# A minibinder against D,D-heptose 1,7-bisphosphate phosphatase

The starting design was a 67-residue minibinder modelled against bacterial D,D-heptose 1,7-bisphosphate phosphatase.

Target sequence: MSRRAVFLDRDGTLVHPRRYPSSADDLRLYEGIGPELCAVQQRGFLLVVITNQAGIARGLFTEEDLEAMNDHLRAELARLSVRLDGIYHCPHHVDGVIPALSISCDCRKPAPGMLLCAASDLDIDLTESWFVGDILDDIEAGRRAGCRTVLVDLGTEPPPTKPERMPHYVARDTVRALHVIQAIETREQVPDPDYRPSGWSGTRGEPVR

Starting binder sequence: MSIETLLRWIEYVVVAPEDELEDGRVIPFIQKIGENRYRVQFVNEEGESEVEEMDKDELLELLKRAR

Structure prediction before any mutation:
Amino acid sequence: MSRRAVFLDRDGTLVHPRRYPSSADDLRLYEGIGPELCAVQQRGFLLVVITNQAGIARGLFTEEDLEAMNDHLRAELARLSVRLDGIYHCPHHVDGVIPALSISCDCRKPAPGMLLCAASDLDIDLTESWFVGDILDDIEAGRRAGCRTVLVDLGTEPPPTKPERMPHYVARDTVRALHVIQAIETREQVPDPDYRPSGWSGTRGEPVR
Amino acid sequence: MSIETLLRWIEYVVVAPEDELEDGRVIPFIQKIGENRYRVQFVNEEGESEVEEMDKDELLELLKRAR
Repeated sequence: MSRRAVFLDRDGTLVHPRRYPSSADDLRLYEGIGPELCAVQQRGFLLVVITNQAGIARGLFTEEDLEAMNDHLRAELARLSVRLDGIYHCPHHVDGVIPALSISCDCRKPAPGMLLCAASDLDIDLTESWFVGDILDDIEAGRRAGCRTVLVDLGTEPPPTKPERMPHYVARDTVRALHVIQAIETREQVPDPDYRPSGWSGTRGEPVR
Repeated sequence: MSIETLLRWIEYVVVAPEDELEDGRVIPFIQKIGENRYRVQFVNEEGESEVEEMDKDELLELLKRAR
């Protein structure tokens, strides 16, 4: 039986966003997410972090720095009884300063490569999985991988311009995004994001005239 | 959730505001279901849910009363 996951962005989703965080002190978990992550994990979901870390290609910090930050993140979550099943990062950026990392790749979001890698490594059924993130690049990566998606609205994202960037759900913060997942798992009354009433002809947000 | 955020997204997707009303109910989901029609789910303090349909003016007035 393939497993299911909640994929999570790090910055802006698990921790307060910062410009190129490079030390453990830069990682501050959002208040209130511990119990909700624990609840999702208790329902049998793996918890997997998917993060773009272009700071490595830009020479702002190293893989070793990132590993130390990951150790700190795992320790902070462990104090909340939350265990991450994986952390995947993309170190690349075409405008980087380190030649080996200044490339176009398949792993940097909005490409789905990190999700596909995690699914192979951990035996995850992506169609039974979720992506929670705060930018539309997260939503596109999740949708291209076959996940359901929740956007955490920090007020930064323009309207989506194509279906692959359209979230299934929008929540005001990660706690509420995790509530969406829990509501579906309990089979509460949850609106079908693809629902189209009689007389509705648009694919998305397009009113019937 | 702010009115601006709702107006930004409600045309495209299900919005999960979880705003709390003065009477203790919470709004877990709002979805546009047609021309000037919105489905609002409410959950009371005991976890019981109900659904109402309303127009945009009614929706905005409801959300102005939320915390």

The binder's first strand paired with a target strand through backbone hydrogen bonds from Val14 and Ala16 to target Val170. On one side, the binder's helix laid Trp9 and Tyr12 against a nonpolar patch including target Leu151, Pro159 and Met166. Elsewhere, binder Glu18 and Asp19 formed salt bridges with target Arg176 and Arg172, while its third and fourth strands met the long loop around target Pro191.

All structures and effects here were computed, not measured, with each outcome drawn from a comparison of predicted interfaces.

## 1. Position 16

The first variant put phenylalanine in place of binder Ala16, whose backbone bonded to target Val170. It ranked lower than the starting design. No reliable binding arrangement emerged, which suggests that the paired strands left too little room for a ring.

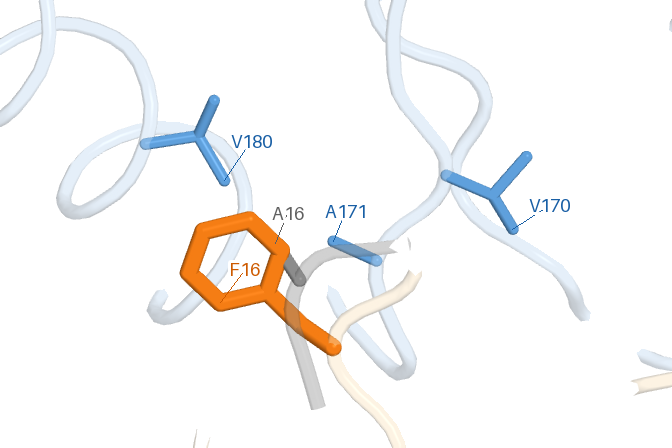
Phenylalanine in place of binder Ala16 near target Val170, Ala171 and Val180, with the old side chain gray, the new one orange and the target's residues blue. These views use one predicted model apiece and draw its polar contacts as dashes; some don't hold up in repeat predictions, and the text doesn't count them.

## 2. Position 11

Leucine went in place of Glu11, a binder helix residue with a backbone hydrogen bond to target Gly205. The result was a predicted loss, and the binder's placement became uncertain. A backbone contact does not explain this, though a greasy side chain may have been unsuited to a polar setting.

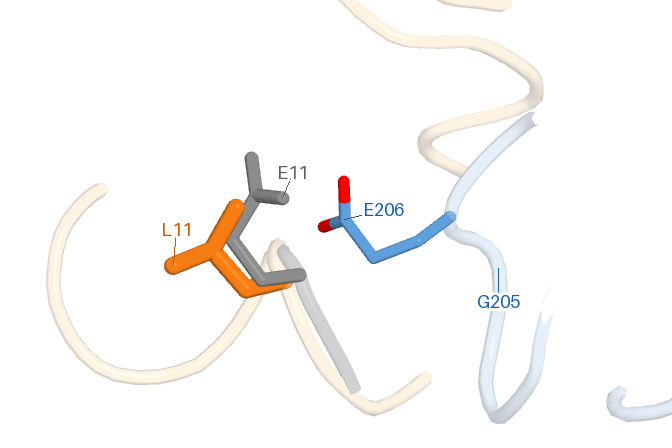
Leucine in place of binder Glu11, beside target Gly205 and Glu206.

## 3. Position 14

This variant had phenylalanine in place of binder Val14, which bonded to the backbone of target Val170 and nestled against Tyr169, Pro191 and Pro193. The replacement was expected to hurt. The complex could not be modelled with confidence, perhaps because the ring fitted poorly where a compact, branched side chain had been.

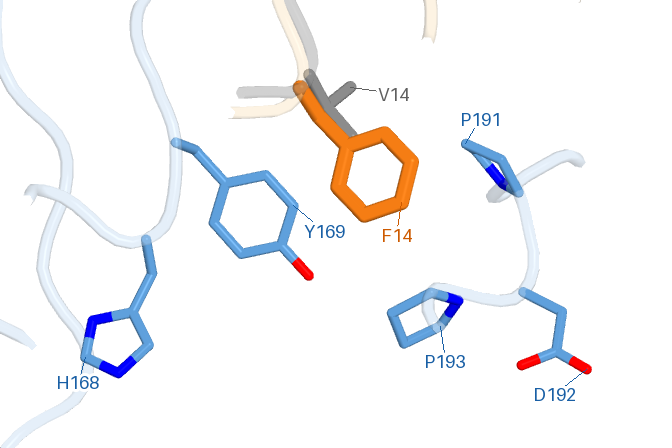
Phenylalanine in place of binder Val14, among target Tyr169, Pro191 and Pro193.

## 4. Position 31

Glutamate was tried in place of Gln31, which reached from the binder's third strand to hydrogen-bond with the backbone of target Asp192. This variant ranked lower, with no dependable docked structure. Glutamate cannot donate a hydrogen bond as an amide can, and its charge may also have been unwelcome near the aspartate.

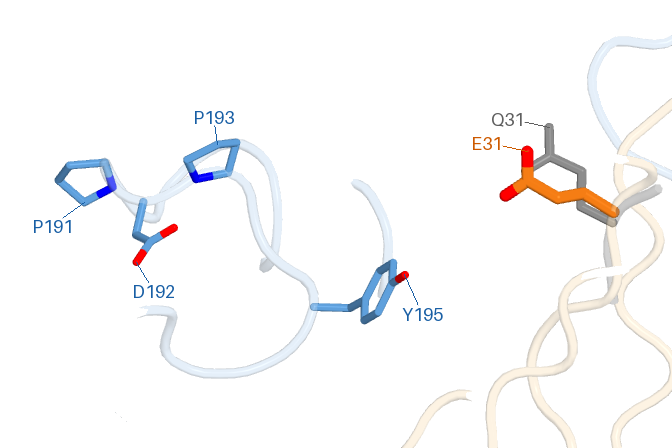
Glutamate in place of binder Gln31, near target Pro191, Asp192 and Tyr195.

## 5. Position 17

Next came valine in place of Pro17, a binder loop residue whose backbone hydrogen-bonded to target Arg172. The predicted gain was large, and the variant became the running best.

Val17 only grazed target Arg172 and Arg176. Farther off, binder Trp9 gained a hydrogen bond to target Asp153, while binder Phe29 left target Tyr169. Removing proline's backbone constraint may have let the whole binder settle differently.

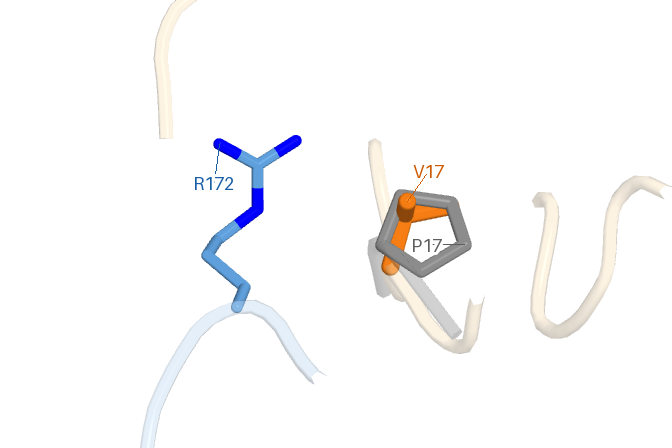
Valine in place of binder Pro17, next to target Arg172.

## 6. Position 41

With Val17 retained, glutamate went in place of Gln41, which hydrogen-bonded from the binder's fourth strand to the backbone of target Gln189. The variant ranked far below the running best.

Glu41 hardly reached Gln189. Binder Val17 gained a backbone hydrogen bond to target Arg176, but binder Glu18 lost its salt bridge to that arginine. As at position 31, the target's backbone probably needed a hydrogen-bond donor.

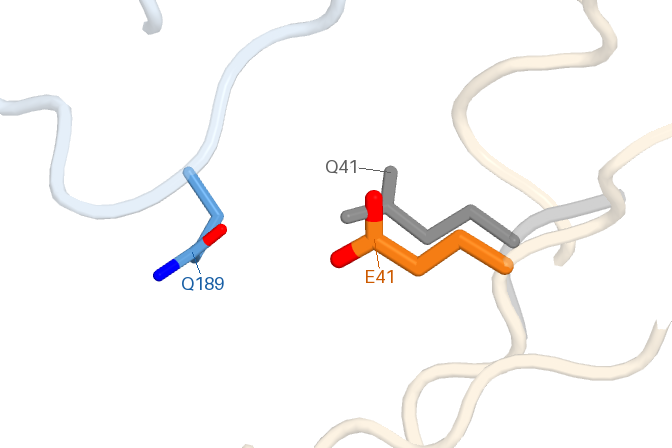
Glutamate in place of binder Gln41, opposite target Gln189.

## 7. Position 13

Alanine was placed at the position of Val13, just after the binder's helix, where the valine touched target Met166, Pro167 and Val170. This was expected to help greatly, and Ala13 joined Val17 in the running best.

The alanine lay against target Pro167 and Tyr169. Binder Met1 left target Asp153, but Thr5 now touched that aspartate and Arg8 formed a salt bridge with it; binder Trp9 also reached target Leu136. The smaller side chain probably let the helix seat more snugly.

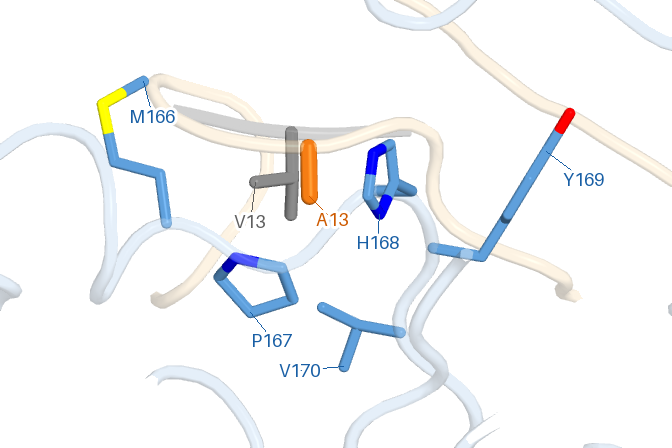
Alanine in place of binder Val13, beside target Met166, Pro167, Tyr169 and Val170.

## 8. Position 14

Isoleucine was tested in place of binder Val14, which now bonded to the backbones of both target His168 and Val170 and still touched Tyr169, Pro191 and Pro193. The ranking was essentially unchanged, so valine stayed.

Ile14 kept all these contacts. Binder Arg8 gained a hydrogen bond to the backbone of target Glu157, and binder Thr5 left target Asp153. Isoleucine shares valine's branching at the β-carbon, which likely made it acceptable.

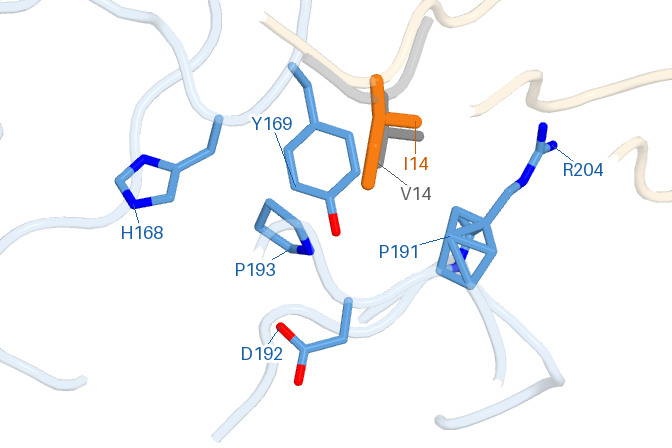
Isoleucine in place of binder Val14, with target His168, Tyr169, Pro191 and Pro193.

## 9. Position 16

Leucine went in place of binder Ala16, which bonded to target Val170 and now also rested against Ala171. A predicted loss followed.

Leu16 kept both contacts and reached target Val180, but binder Glu18 no longer lay against target His179. Together with the phenylalanine result, this suggested that extra bulk here displaced more than it contributed.

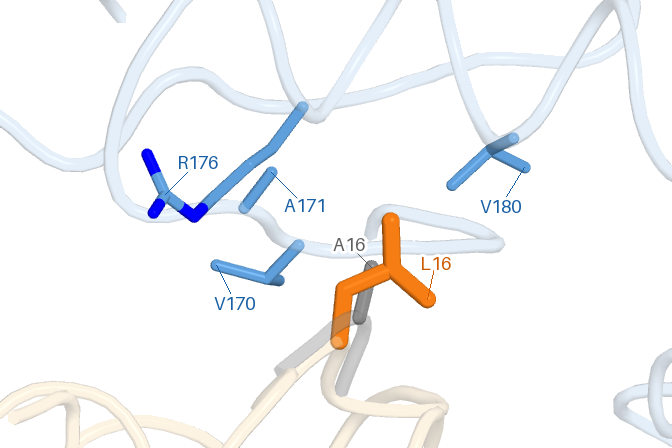
Leucine in place of binder Ala16, near target Val170, Ala171, Arg176 and Val180.

## 10. Position 49

This variant carried asparagine in place of Ser49, which hydrogen-bonded from the binder's fifth strand to target Gln189. It ranked level with the running best and was not kept.

Asn49 touched Gln189 without the hydrogen bond, and binder Gln41 gained contact with target Pro191. Either the serine's bond mattered little or the new packing offset its loss.

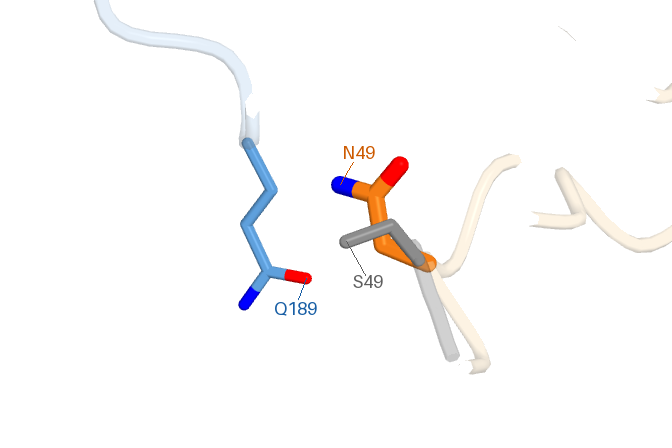
Asparagine in place of binder Ser49, facing target Gln189.

## 11. Position 29

Leucine was tried in place of Phe29, whose ring extended from the binder's third strand to target Val180, Val190 and Pro191. The replacement was expected to hurt.

Leu29 retained only Pro191, and binder Gln41 stopped lying against target Gln189. Leucine was apparently too small to span the nonpolar surface between the target's helix and loop.

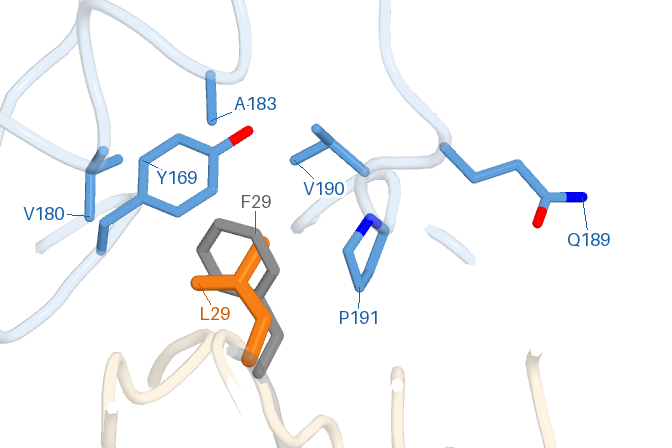
Leucine in place of binder Phe29, amid target Val180, Ala183, Val190 and Pro191.

## 12. Position 18

Threonine went in place of Glu18 on the binder's second strand. The glutamate lay against target Arg176 and His179, making a salt bridge with the first and a hydrogen bond with the second. The variant ranked lower.

Thr18 only brushed these residues, and binder Gln41 lost its packing against target Gln189. A short, neutral side chain presumably lacked both the reach and the charge required.

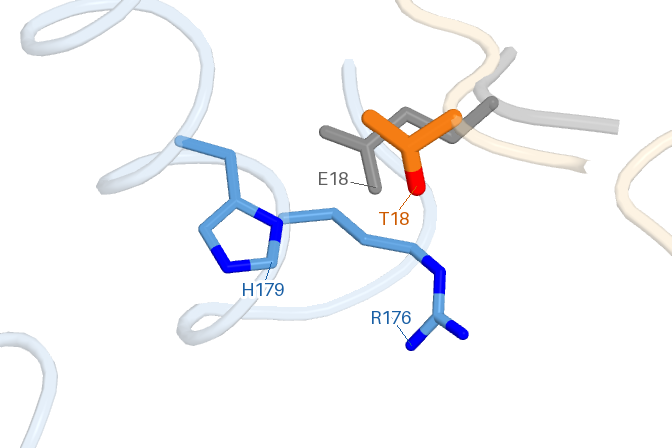
Threonine in place of binder Glu18, opposite target Arg176 and His179.

## 13. Position 14

Here leucine stood in place of binder Val14, the strand residue paired with target His168 and Val170 and surrounded by Tyr169, Pro191 and Pro193. The predicted loss was large.

Leu14 kept the same partners. Binder Thr5 left target Asp153, but that had also happened with isoleucine, so the contacts did not explain the drop. Shape may have mattered: valine and isoleucine are β-branched and favor strands, whereas leucine and phenylalanine carry their bulk farther from the backbone.

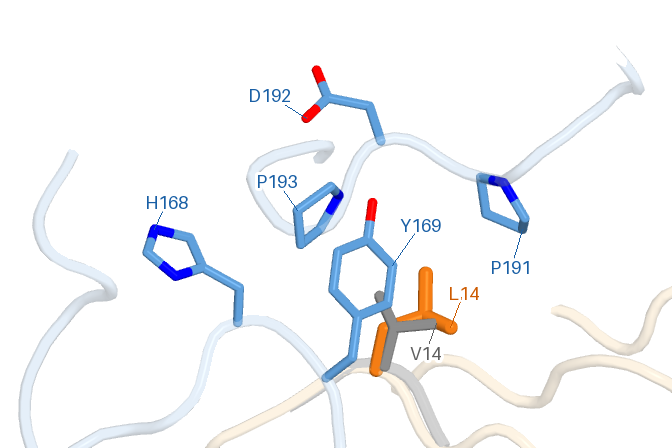
Leucine in place of binder Val14, against target His168, Tyr169, Pro191 and Pro193.

## 14. Position 28

Glutamine was put in place of Pro28, which sat in the binder's third strand without any consistent target contact. The variant ranked higher and became the running best, keeping Ala13 and Val17.

Gln28 hydrogen-bonded to target Glu188. The gain came even though binder Thr5 and Arg8 lost their contacts with target Asp153, and binder Trp9 left target Leu136. The new bond may have been responsible, as may the removal of a proline from a strand.

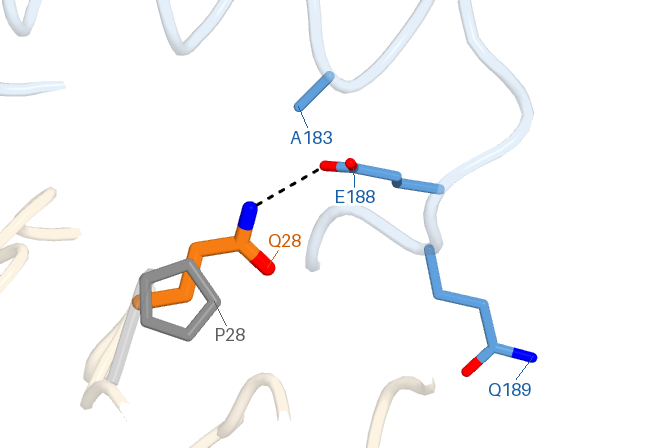
Glutamine in place of binder Pro28, near target Ala183, Glu188 and Gln189.

## 15. Position 33

Methionine went in place of Ile33, which leaned from the binder's third strand onto target Tyr195. No clear change was predicted, and isoleucine stayed.

Met33 also touched Tyr195, while binder Phe29 gained contact with target Ile184. Either nonpolar side chain seemed able to cover the tyrosine ring.

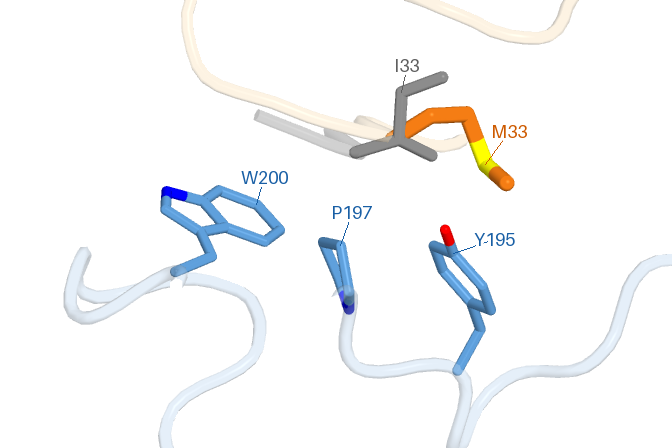
Methionine in place of binder Ile33, with target Tyr195, Pro197 and Trp200.

## 16. Position 35

Glutamine was tested in place of Glu35, a binder loop residue in only glancing contact with target Trp200. The effect was predicted to be neutral, and the replacement was not kept.

Gln35 was just as remote from the tryptophan, so charge probably mattered little at this edge.

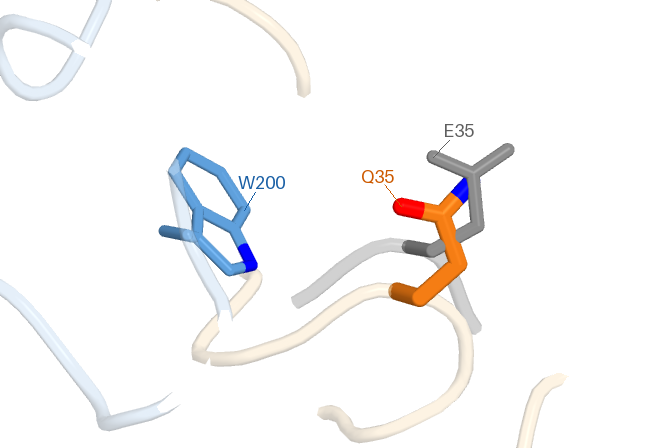
Glutamine in place of binder Glu35, near target Trp200.

## What the target asked of a binder

The best design overall carried alanine in place of Val13, valine in place of Pro17 and glutamine in place of Pro28. It ranked far above the start, and its interface was predicted with confidence.

Final binder sequence: MSIETLLRWIEYAVVAVEDELEDGRVIQFIQKIGENRYRVQFVNEEGESEVEEMDKDELLELLKRAR

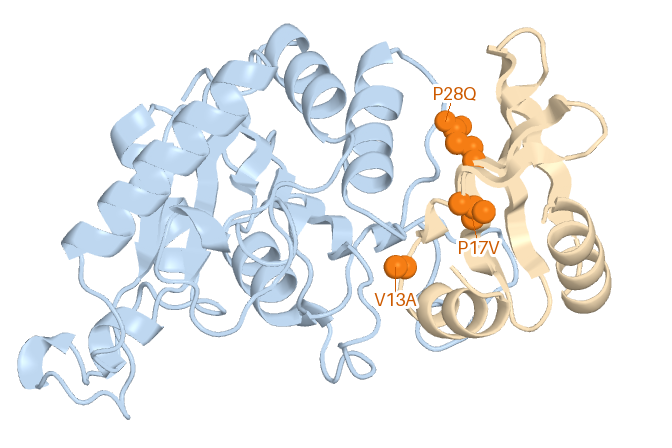
The final complex, with the target pale blue, the binder pale orange and the side chains that differ from the start as orange spheres.

The predictions favored a binder strand paired with target His168 and Val170, carrying small residues at positions 13 and 16 and a β-branched one at 14. Around it, they favored a broad nonpolar ring at 29 for target Val180, Val190 and Pro191, and a long acidic side chain at 18 for target Arg176 and His179. Neutral amides at 28, 31 and 41 suited the target loop from Glu188 to Asp192. Binder Trp9, Tyr12 and Asp19 remained at the interface but were never varied, while positions 33, 35 and 49 tolerated the similar residues tried.

The predictions disfavored bulk at 13 and 16, leucine or phenylalanine at 14, smaller side chains at 18 and 29, glutamate at 31 and 41, leucine at 11, and proline at 17 and 28.